Biochemist: What is the target, and where does the binder sit?

Structural biologist: It is a glutamine amidotransferase from Mycobacteriales, possibly just one domain. A 76-residue minibinder lies along an exposed strand, between largely hydrophobic helices and loops.

Biochemist: The target sequence is: KWCDPEPHQLDASTLRGGENSAHILAVQPLPADGCLHKAAQAGAPIFAICAGFQLVGETFRAAGREIEGLGLVDARTVTLQKRAIGEVASQPTQAGVTSSLTAPLTGFENHMGASLLGPDARPLGAITTGVGNCDADAARAGDAENIDSQTRAEGAVQGSVIATYMHGPALARSQQLADLVLYMALVCKLDELAPLEMPAIEQLRKERLR

The starting binder is: SFSPRKLVSIPVNDDLSIRIFELDDDDDVVAELVAYEYRGKSLFVIIGGDDDEEDDEDEVREEVDEIDEFFISRIR

This is the structural model for those sequences.
């Protein structure tokens, strides 16, 4: 059962990490009855970042617990021995709905969880900088059949789901990725979008890749 | 195993709305879910950090705000 939020709590949720005292503000459930799963099966686009990538997989970890994920992407979460943190860059694989991506994908990663892809998921990118989905120690600990392919992977693509560890936000850092996600979301052709010049964003992307 | 809890609803214009939810499990917030609806079509963005530090939560919220502004500026 969900209640309308108190007005004084609308922009200030009292949350405590690692404790059971979180205050949850709710108005109504958004896709009730596991509708995210049904929406994904119907082809609704989903863009999942970091813990979101893990959440859309088969399992993920939160506060030391292993939790069943949404099962939208053939991926399972293992734990790195060393936090992956820093600039991350990859060359797009052009898998599935991402076939139009040609420019490098960039962002900032910060994660202790790692993702191992199964046969139904494809990498979003092939790592050129940073860690990406997994390192060799975590892939080995997770019994990956092909450690090299897992360590080269960044993100995942399966159906209309695109997942990544790129923060920054990733959409601001890669114009092609942003245009693709907007196209998928809006069912409009890219030439129908407002012309967008974002020189500060492009300059920031170049500086972070240095 | 997750129940999204609606946090904010923004009717940007006649064609576009943005709804932001916290996804939680056993009183822990694990991610934010953002649903964009434009002319009957939906996009879902799910973002979270993978630890409980307060700075990660602030960074996730800033990232959602930047994505919202990006969508609003492109859909005019």
């Amino acid at each position: 059962k969900w209640c309308d939020p108190e007005p004084h709590q609308l922009d200030a949720s009292t949350l405590r990490g690692g404790e059971n005292s979180a205050h949850i503000l709710a108005v109504q459930p958004l896709p009730a009855d596991g509708c995210l799963h049904k929406a994904a099966q119907a082809g609704a686009p989903i863009f999942a970042i970091c813990a979101g990538f893990q959440l859309v997989g088969e399992t993920f970890r939160a506060a030391g617990r292993e939790i069943e994920g949404l099962g939208l992407v053939d991926a399972r979460t293992v734990t790195l021995q060393k936090r992956a943190i820093g600039e991350v860059a990859s060359q797009p694989t052009q898998a599935g709905v991402t076939s139009s991506l040609t420019a490098p994908l960039t962002g900032f990663e910060n994660h202790m969880g790692a993702s191992l892809l199964g046969p139904d998921a494809r990498p979003l990118g092939a790592i050129t900088t940073g860690v990406g989905n997994c390192d060799a120690d975590a892939a080995r600990a997770g019994d990956a059949e092909n450690i090299d392919s897992q360590t080269r992977a960044e993100g995942a693509v399966q159906g209309s789901v695109i997942a990544t560890y790129m923060h920054g936000p990733a959409l601001a850092r890669s114009q092609q990725l942003a245009d693709l996600v907007l196209y998928m979301a809006l069912v409009c052709k890219l030439d129908e979008l407002a012309p967008l010049e974002m020189p500060a964003i492009e300059q920031l992307r170049k500086e972070r890749l240095r | 195993s997750f129940s999204p809890r609606k946090l904010v609803s923004i009717p940007v214009n006649d064609d576009l709305s943005i709804r932001i939810f916290e996804l939680d499990d056993d009183d822990d917030v694990v991610a934010e879910l953002v649903a964009y609806e434009y002319r009957g079509k939906s996009l879902f963005v799910i973002i979270g950090g993978d630890d409980d530090e307060e700075d990660d939560e602030d960074e996730v919220r800033e990232e959602v705000d930047e994505i919202d502004e990006f969508f609003i500026s492109r859909i005019r």

What holds them together?

Structural biologist: All structures and binding verdicts here are computed, not measured. The binder's fourth strand, through Phe44, Ile46 and Gly48, hydrogen-bonds to the target backbone between Pro45 and Ala51. Its helix rests against target Pro169, Leu171 and Leu182.

Biochemist: How does the first candidate, P4L, compare with that baseline?

Structural biologist: It is predicted to outperform it and becomes the baseline. Binder Pro4, in the first strand, has no lasting contact. Leucine forms a backbone hydrogen bond with target Leu30 and packs against Ala32. Proline lacks an amide hydrogen, so replacing it plausibly helps this strand pair. The pose shifts, and binder Phe2 also bonds to target Ala32.

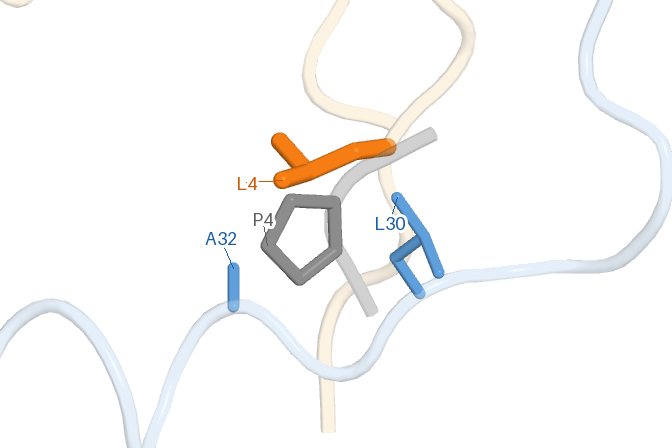
P4L beside target Leu30 and Ala32, with the old side chain gray, the new one orange and target residues blue. Dashes in these pictures mark polar contacts in a single prediction; only those that persist from model to model count as bonds in the text.

Biochemist: I46L/R74I: keep, cut or indifferent?

Structural biologist: Cut; predicted binding worsens. Binder Leu46 retains its backbone bonds, but its side chain trades target Ile46 for Leu55. In the helix, Ile74 gives up arginine's salt bridge to target Asp179 and touches Leu182 and Leu186. The binder moves, and its Glu63 loses contact with target His167. Leucine may fit the strand less well, though neither swap is isolated.

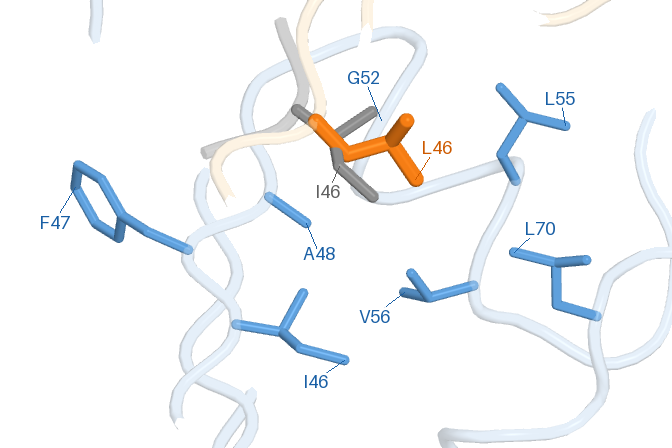
I46L among target Ile46, Ala48, Gly52 and Leu55.

Biochemist: Does Y38E/I46Q weaken the hold?

Structural biologist: Yes, the predicted hold is greatly reduced, and no reliable pose emerges. In the baseline, binder Tyr38 on the third strand covers target Leu186, while binder Ile46 nestles against target Ile46, Ala48 and Gly52. Charged or polar groups probably suit these greasy surfaces poorly, but either swap could be responsible.

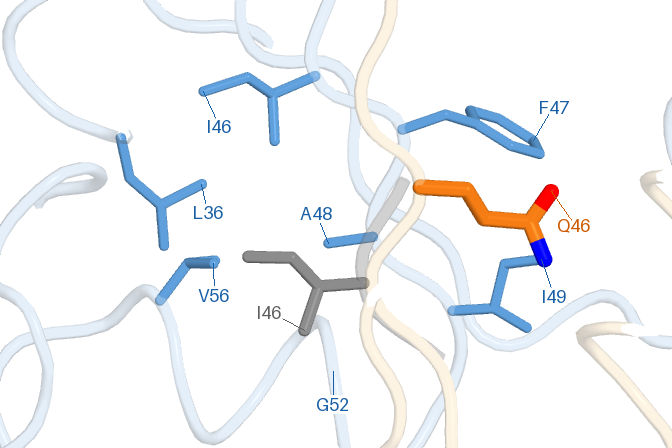
I46Q with target Ile46, Phe47, Ala48 and Gly52.

Biochemist: How does S3A/E62D fare?

Structural biologist: About equally in the prediction, so the baseline stands. Alanine drops binder Ser3's contact with target Pro29, and helix position 62 stays out of contact with either acid. Binder Phe2 replaces Leu4 as the backbone partner of target Leu30, suggesting this edge can pair in different ways.

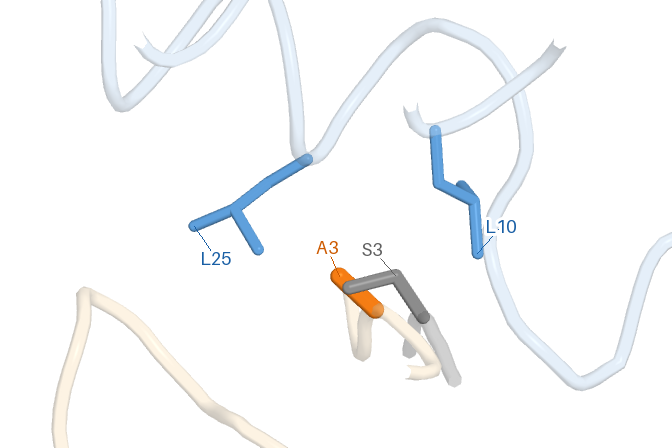
S3A near target Leu10 and Leu25, with the old binder laid onto the new pose.

Biochemist: Is binding lost with S1K?

Structural biologist: No, modelled binding is preserved, without a gain. Serine and lysine at the binder's tip both only graze target Asp33, so the added charge finds no firm partner. Binder Asp25 loses its salt bridge to target Arg65 as the pose adjusts, with no evident net cost.

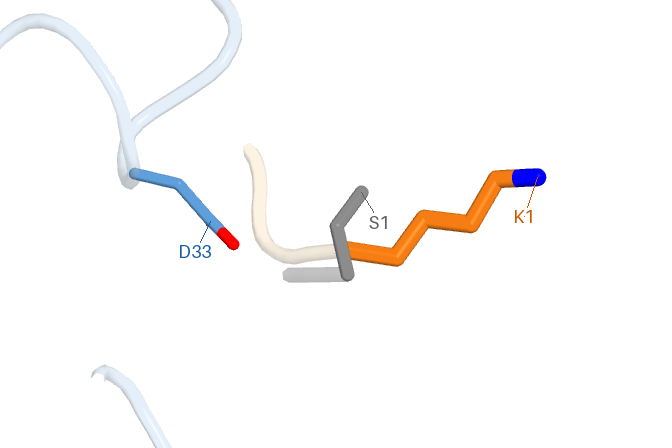
S1K next to target Asp33.

Biochemist: Evaluate A35R/L43I against the baseline.

Structural biologist: It probably outperforms it, and both swaps carry forward. Binder position 35, in the third strand, has no stable contact before or after. Ile43 keeps leucine's packing against target Pro45, Val181 and Ala185 and adds Leu182. Beta-branched residues favor strands, and this one may fill the hydrophobic patch better, but the credit cannot be divided.

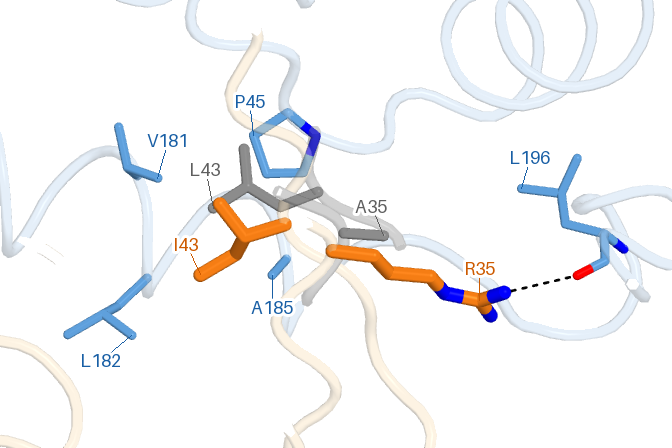
L43I and A35R, with target Pro45, Val181, Leu182 and Ala185.

Biochemist: What is your call on I75L/R76Q?

Structural biologist: Keep; predicted binding improves, making this the baseline. At the end of the binder's helix, Leu75 touches target Leu182 just as isoleucine does, and position 76 remains free. These contacts don't explain the gain. Elsewhere the first strand slides, pairing binder Phe2 with target Leu30 and binder Leu4 with target Gln28.

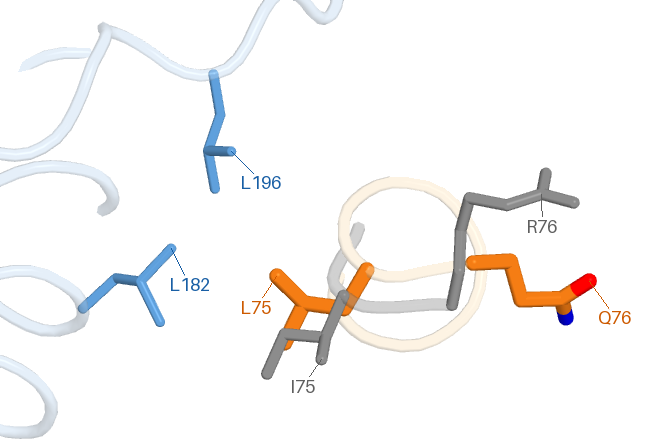
I75L and R76Q, with target Leu182 and Leu196.

Biochemist: Does R5F loosen the grip?

Structural biologist: No, the computed grip is essentially unaffected, and the baseline stays. Both side chains at this first-strand position lie against target Val27. Arginine's aliphatic stem may already supply what the ring offers.

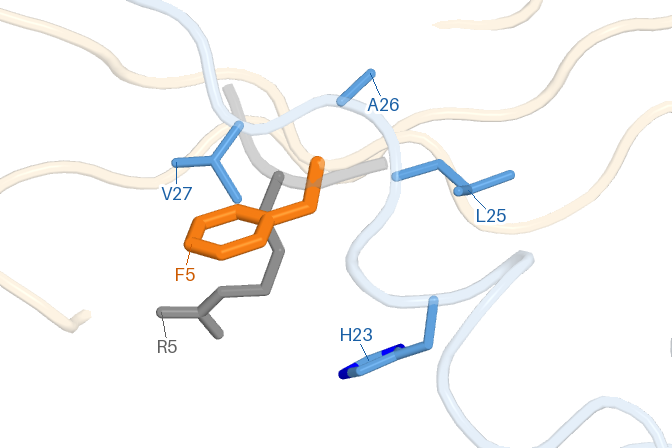
R5F beside target Leu25, Ala26 and Val27.

Biochemist: How does L23M/D50E do?

Structural biologist: It is expected to do about equally, so it isn't adopted. In the binder's second strand, Met23 keeps leucine's contact with target Leu55 but loses Leu30. In the loop, Glu50 preserves aspartate's bonds to the backbone of target Met112 and Gly113, and its longer chain also bonds to Gln54. Gain and loss might cancel, or both might be minor.

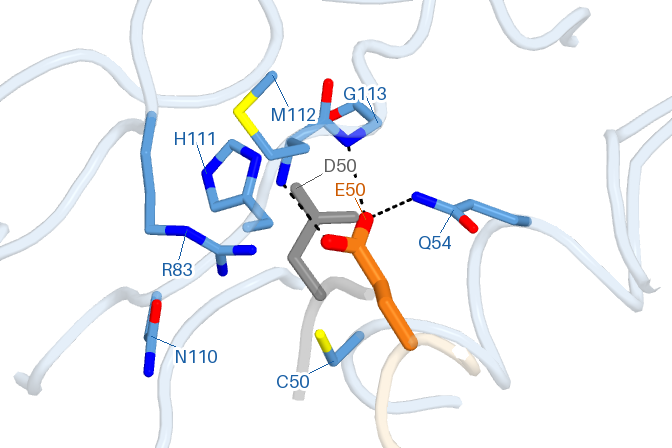
D50E with target Gln54, His111, Met112 and Gly113.

Biochemist: Does binding decline with L7I/D52I?

Structural biologist: No, it is predicted to stay level, leaving the baseline unchanged. Binder position 7 goes from brushing target His23 to brushing Arg16 and Ile24. Loop residue Asp52 has no lasting partner, and isoleucine there scarcely reaches target Ala62. Both seem too peripheral to bury much surface.

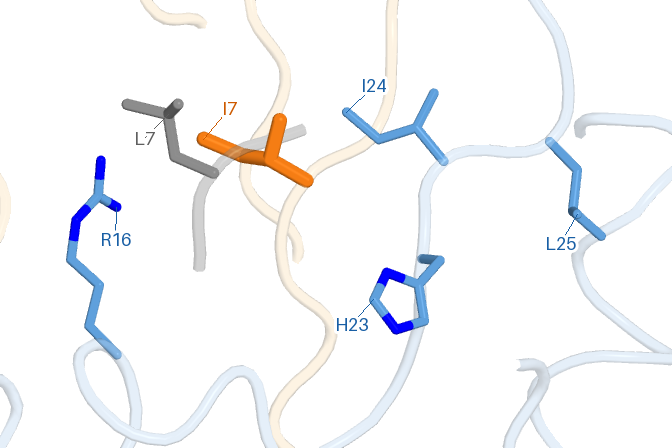
L7I near target Arg16, His23 and Ile24.

Biochemist: How does R19L/V45K measure up?

Structural biologist: It is predicted to underperform the baseline by a wide margin. In the binder's second strand, Leu19 forfeits arginine's salt bridge to target Asp4 and only skims Arg205. Binder Val45, in the central pairing strand, lightly touches target Phe47, Ile49 and Leu171, whereas lysine presses against Ile49, and the pose changes. The broken bridge, a charge in hydrophobic surroundings, or both could explain the drop.

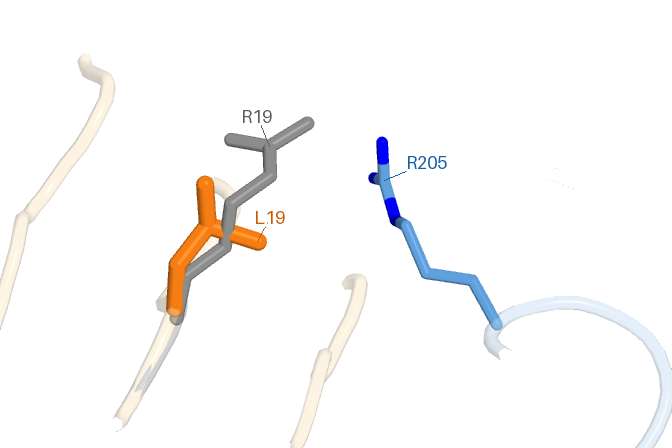
R19L near target Arg205, with the old binder laid onto the new pose.

Biochemist: Keep or cut S42N?

Structural biologist: Indifferent; modelled binding is flat, so serine stays. Binder Ser42, early in the fourth strand, just grazes target Ala44, Pro45 and Ala185. Asparagine instead meets target Leu193, where a polar amide presumably gains little. The first strand slips back to its earlier pairing.

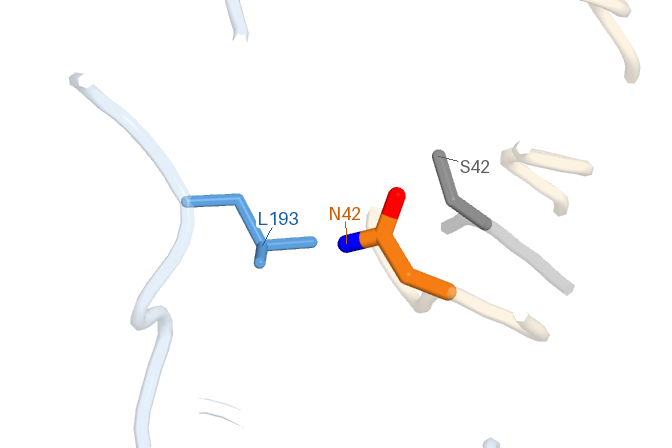
S42N beside target Leu193.

Biochemist: Is the hold reduced by D50E/R74L?

Structural biologist: No, the predicted hold is about the same, and the baseline remains. Binder Glu50 again adds a hydrogen bond to target Gln54. Leu74 loses the salt bridge to target Asp179 and finds no replacement. That bridge may be dispensable, unless glutamate compensates.

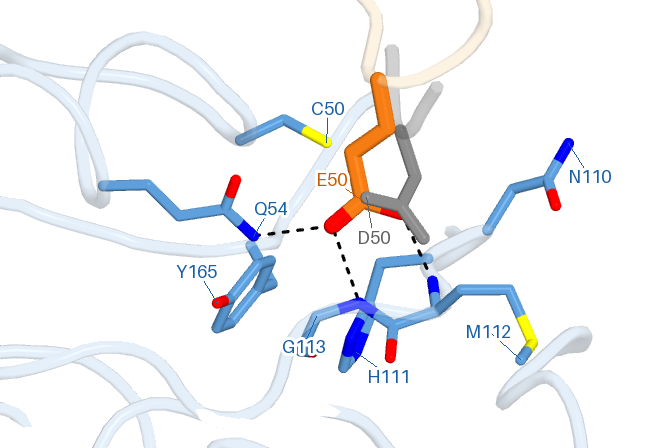
D50E among target Gln54, His111, Met112 and Gly113.

Biochemist: And how does F2Y/R74Y fare?

Structural biologist: Roughly equally by prediction, so neither swap is retained. Binder Tyr2 keeps phenylalanine's packing on target Leu55, Gly69 and Leu70, loses Phe60 and Ile67, and hydrogen-bonds to the Glu68 backbone. Tyr74 replaces the salt bridge with hydrogen bonding to target Asp179 and packing on Ala178 and Leu182. This again suggests position 74 doesn't require a charge.

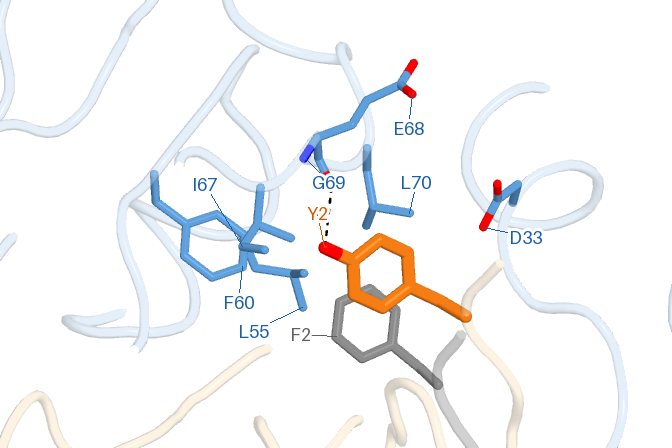
F2Y with target Leu55, Phe60, Ile67, Glu68 and Leu70.

Biochemist: Is binding lost with R5W/F21I?

Structural biologist: Yes, predicted binding declines, and the candidate is dropped. Binder Trp5 leaves target Val27 and only skims His23 through Ala26. In the second strand, Ile21 loses phenylalanine's contact with target Pro5. Binder Leu4 also lets go of target Gln28 and Leu30. Since phenylalanine is tolerated at position 5, tryptophan's extra bulk or the missing ring at 21 may be the cause.

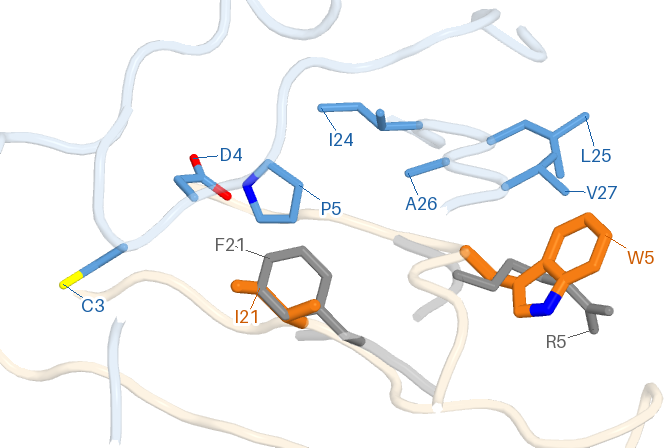
R5W and F21I, with target Pro5, Ile24, Leu25, Ala26 and Val27.

Biochemist: Which design comes out best overall?

Structural biologist: The one carrying P4L/A35R/L43I/I75L/R76Q. It is predicted to bind far better than the start, with a confidently modelled interface.

Its sequence is: SFSLRKLVSIPVNDDLSIRIFELDDDDDVVAELVRYEYRGKSIFVIIGGDDDEEDDEDEVREEVDEIDEFFISRLQ

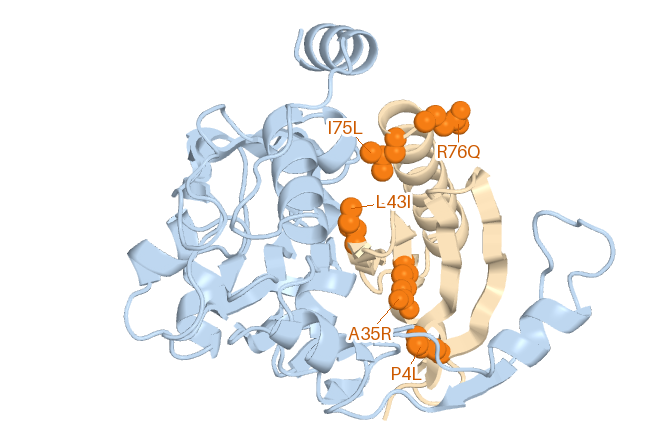
The final complex, with the target pale blue, the binder pale orange and side chains differing from the start as orange spheres.

Biochemist: So what does this target want from a binder?

Structural biologist: The predictions favor backbone pairing supported by hydrophobic side chains. Binder Ile43, Phe44, Ile46 and Gly48 carry the main strand along target Pro45 to Ala51. A second pairing, near target Gln28 and Leu30, favors leucine over proline at binder position 4, alongside an aromatic at 2. Binder Tyr38 and Leu75 cover target Leu186 and Leu182, while the helix's Phe70 and Phe71 add nonpolar packing.

Around the edge, an acid at binder position 50 bonds to the backbone of target Met112 and Gly113, and binder Glu63 and Arg19 meet target His167 and Asp4. Binder positions 1, 3, 7, 42, 52, 62 and 74 tolerate some change, though extra contacts there bring no clear predicted benefit.

The predictions disfavor replacing binder Ile46, putting charge at 38 or 45, removing Arg19 or Phe21, and placing tryptophan at 5. Each of those warnings comes from paired swaps, so it is firmer for the pair than for either member.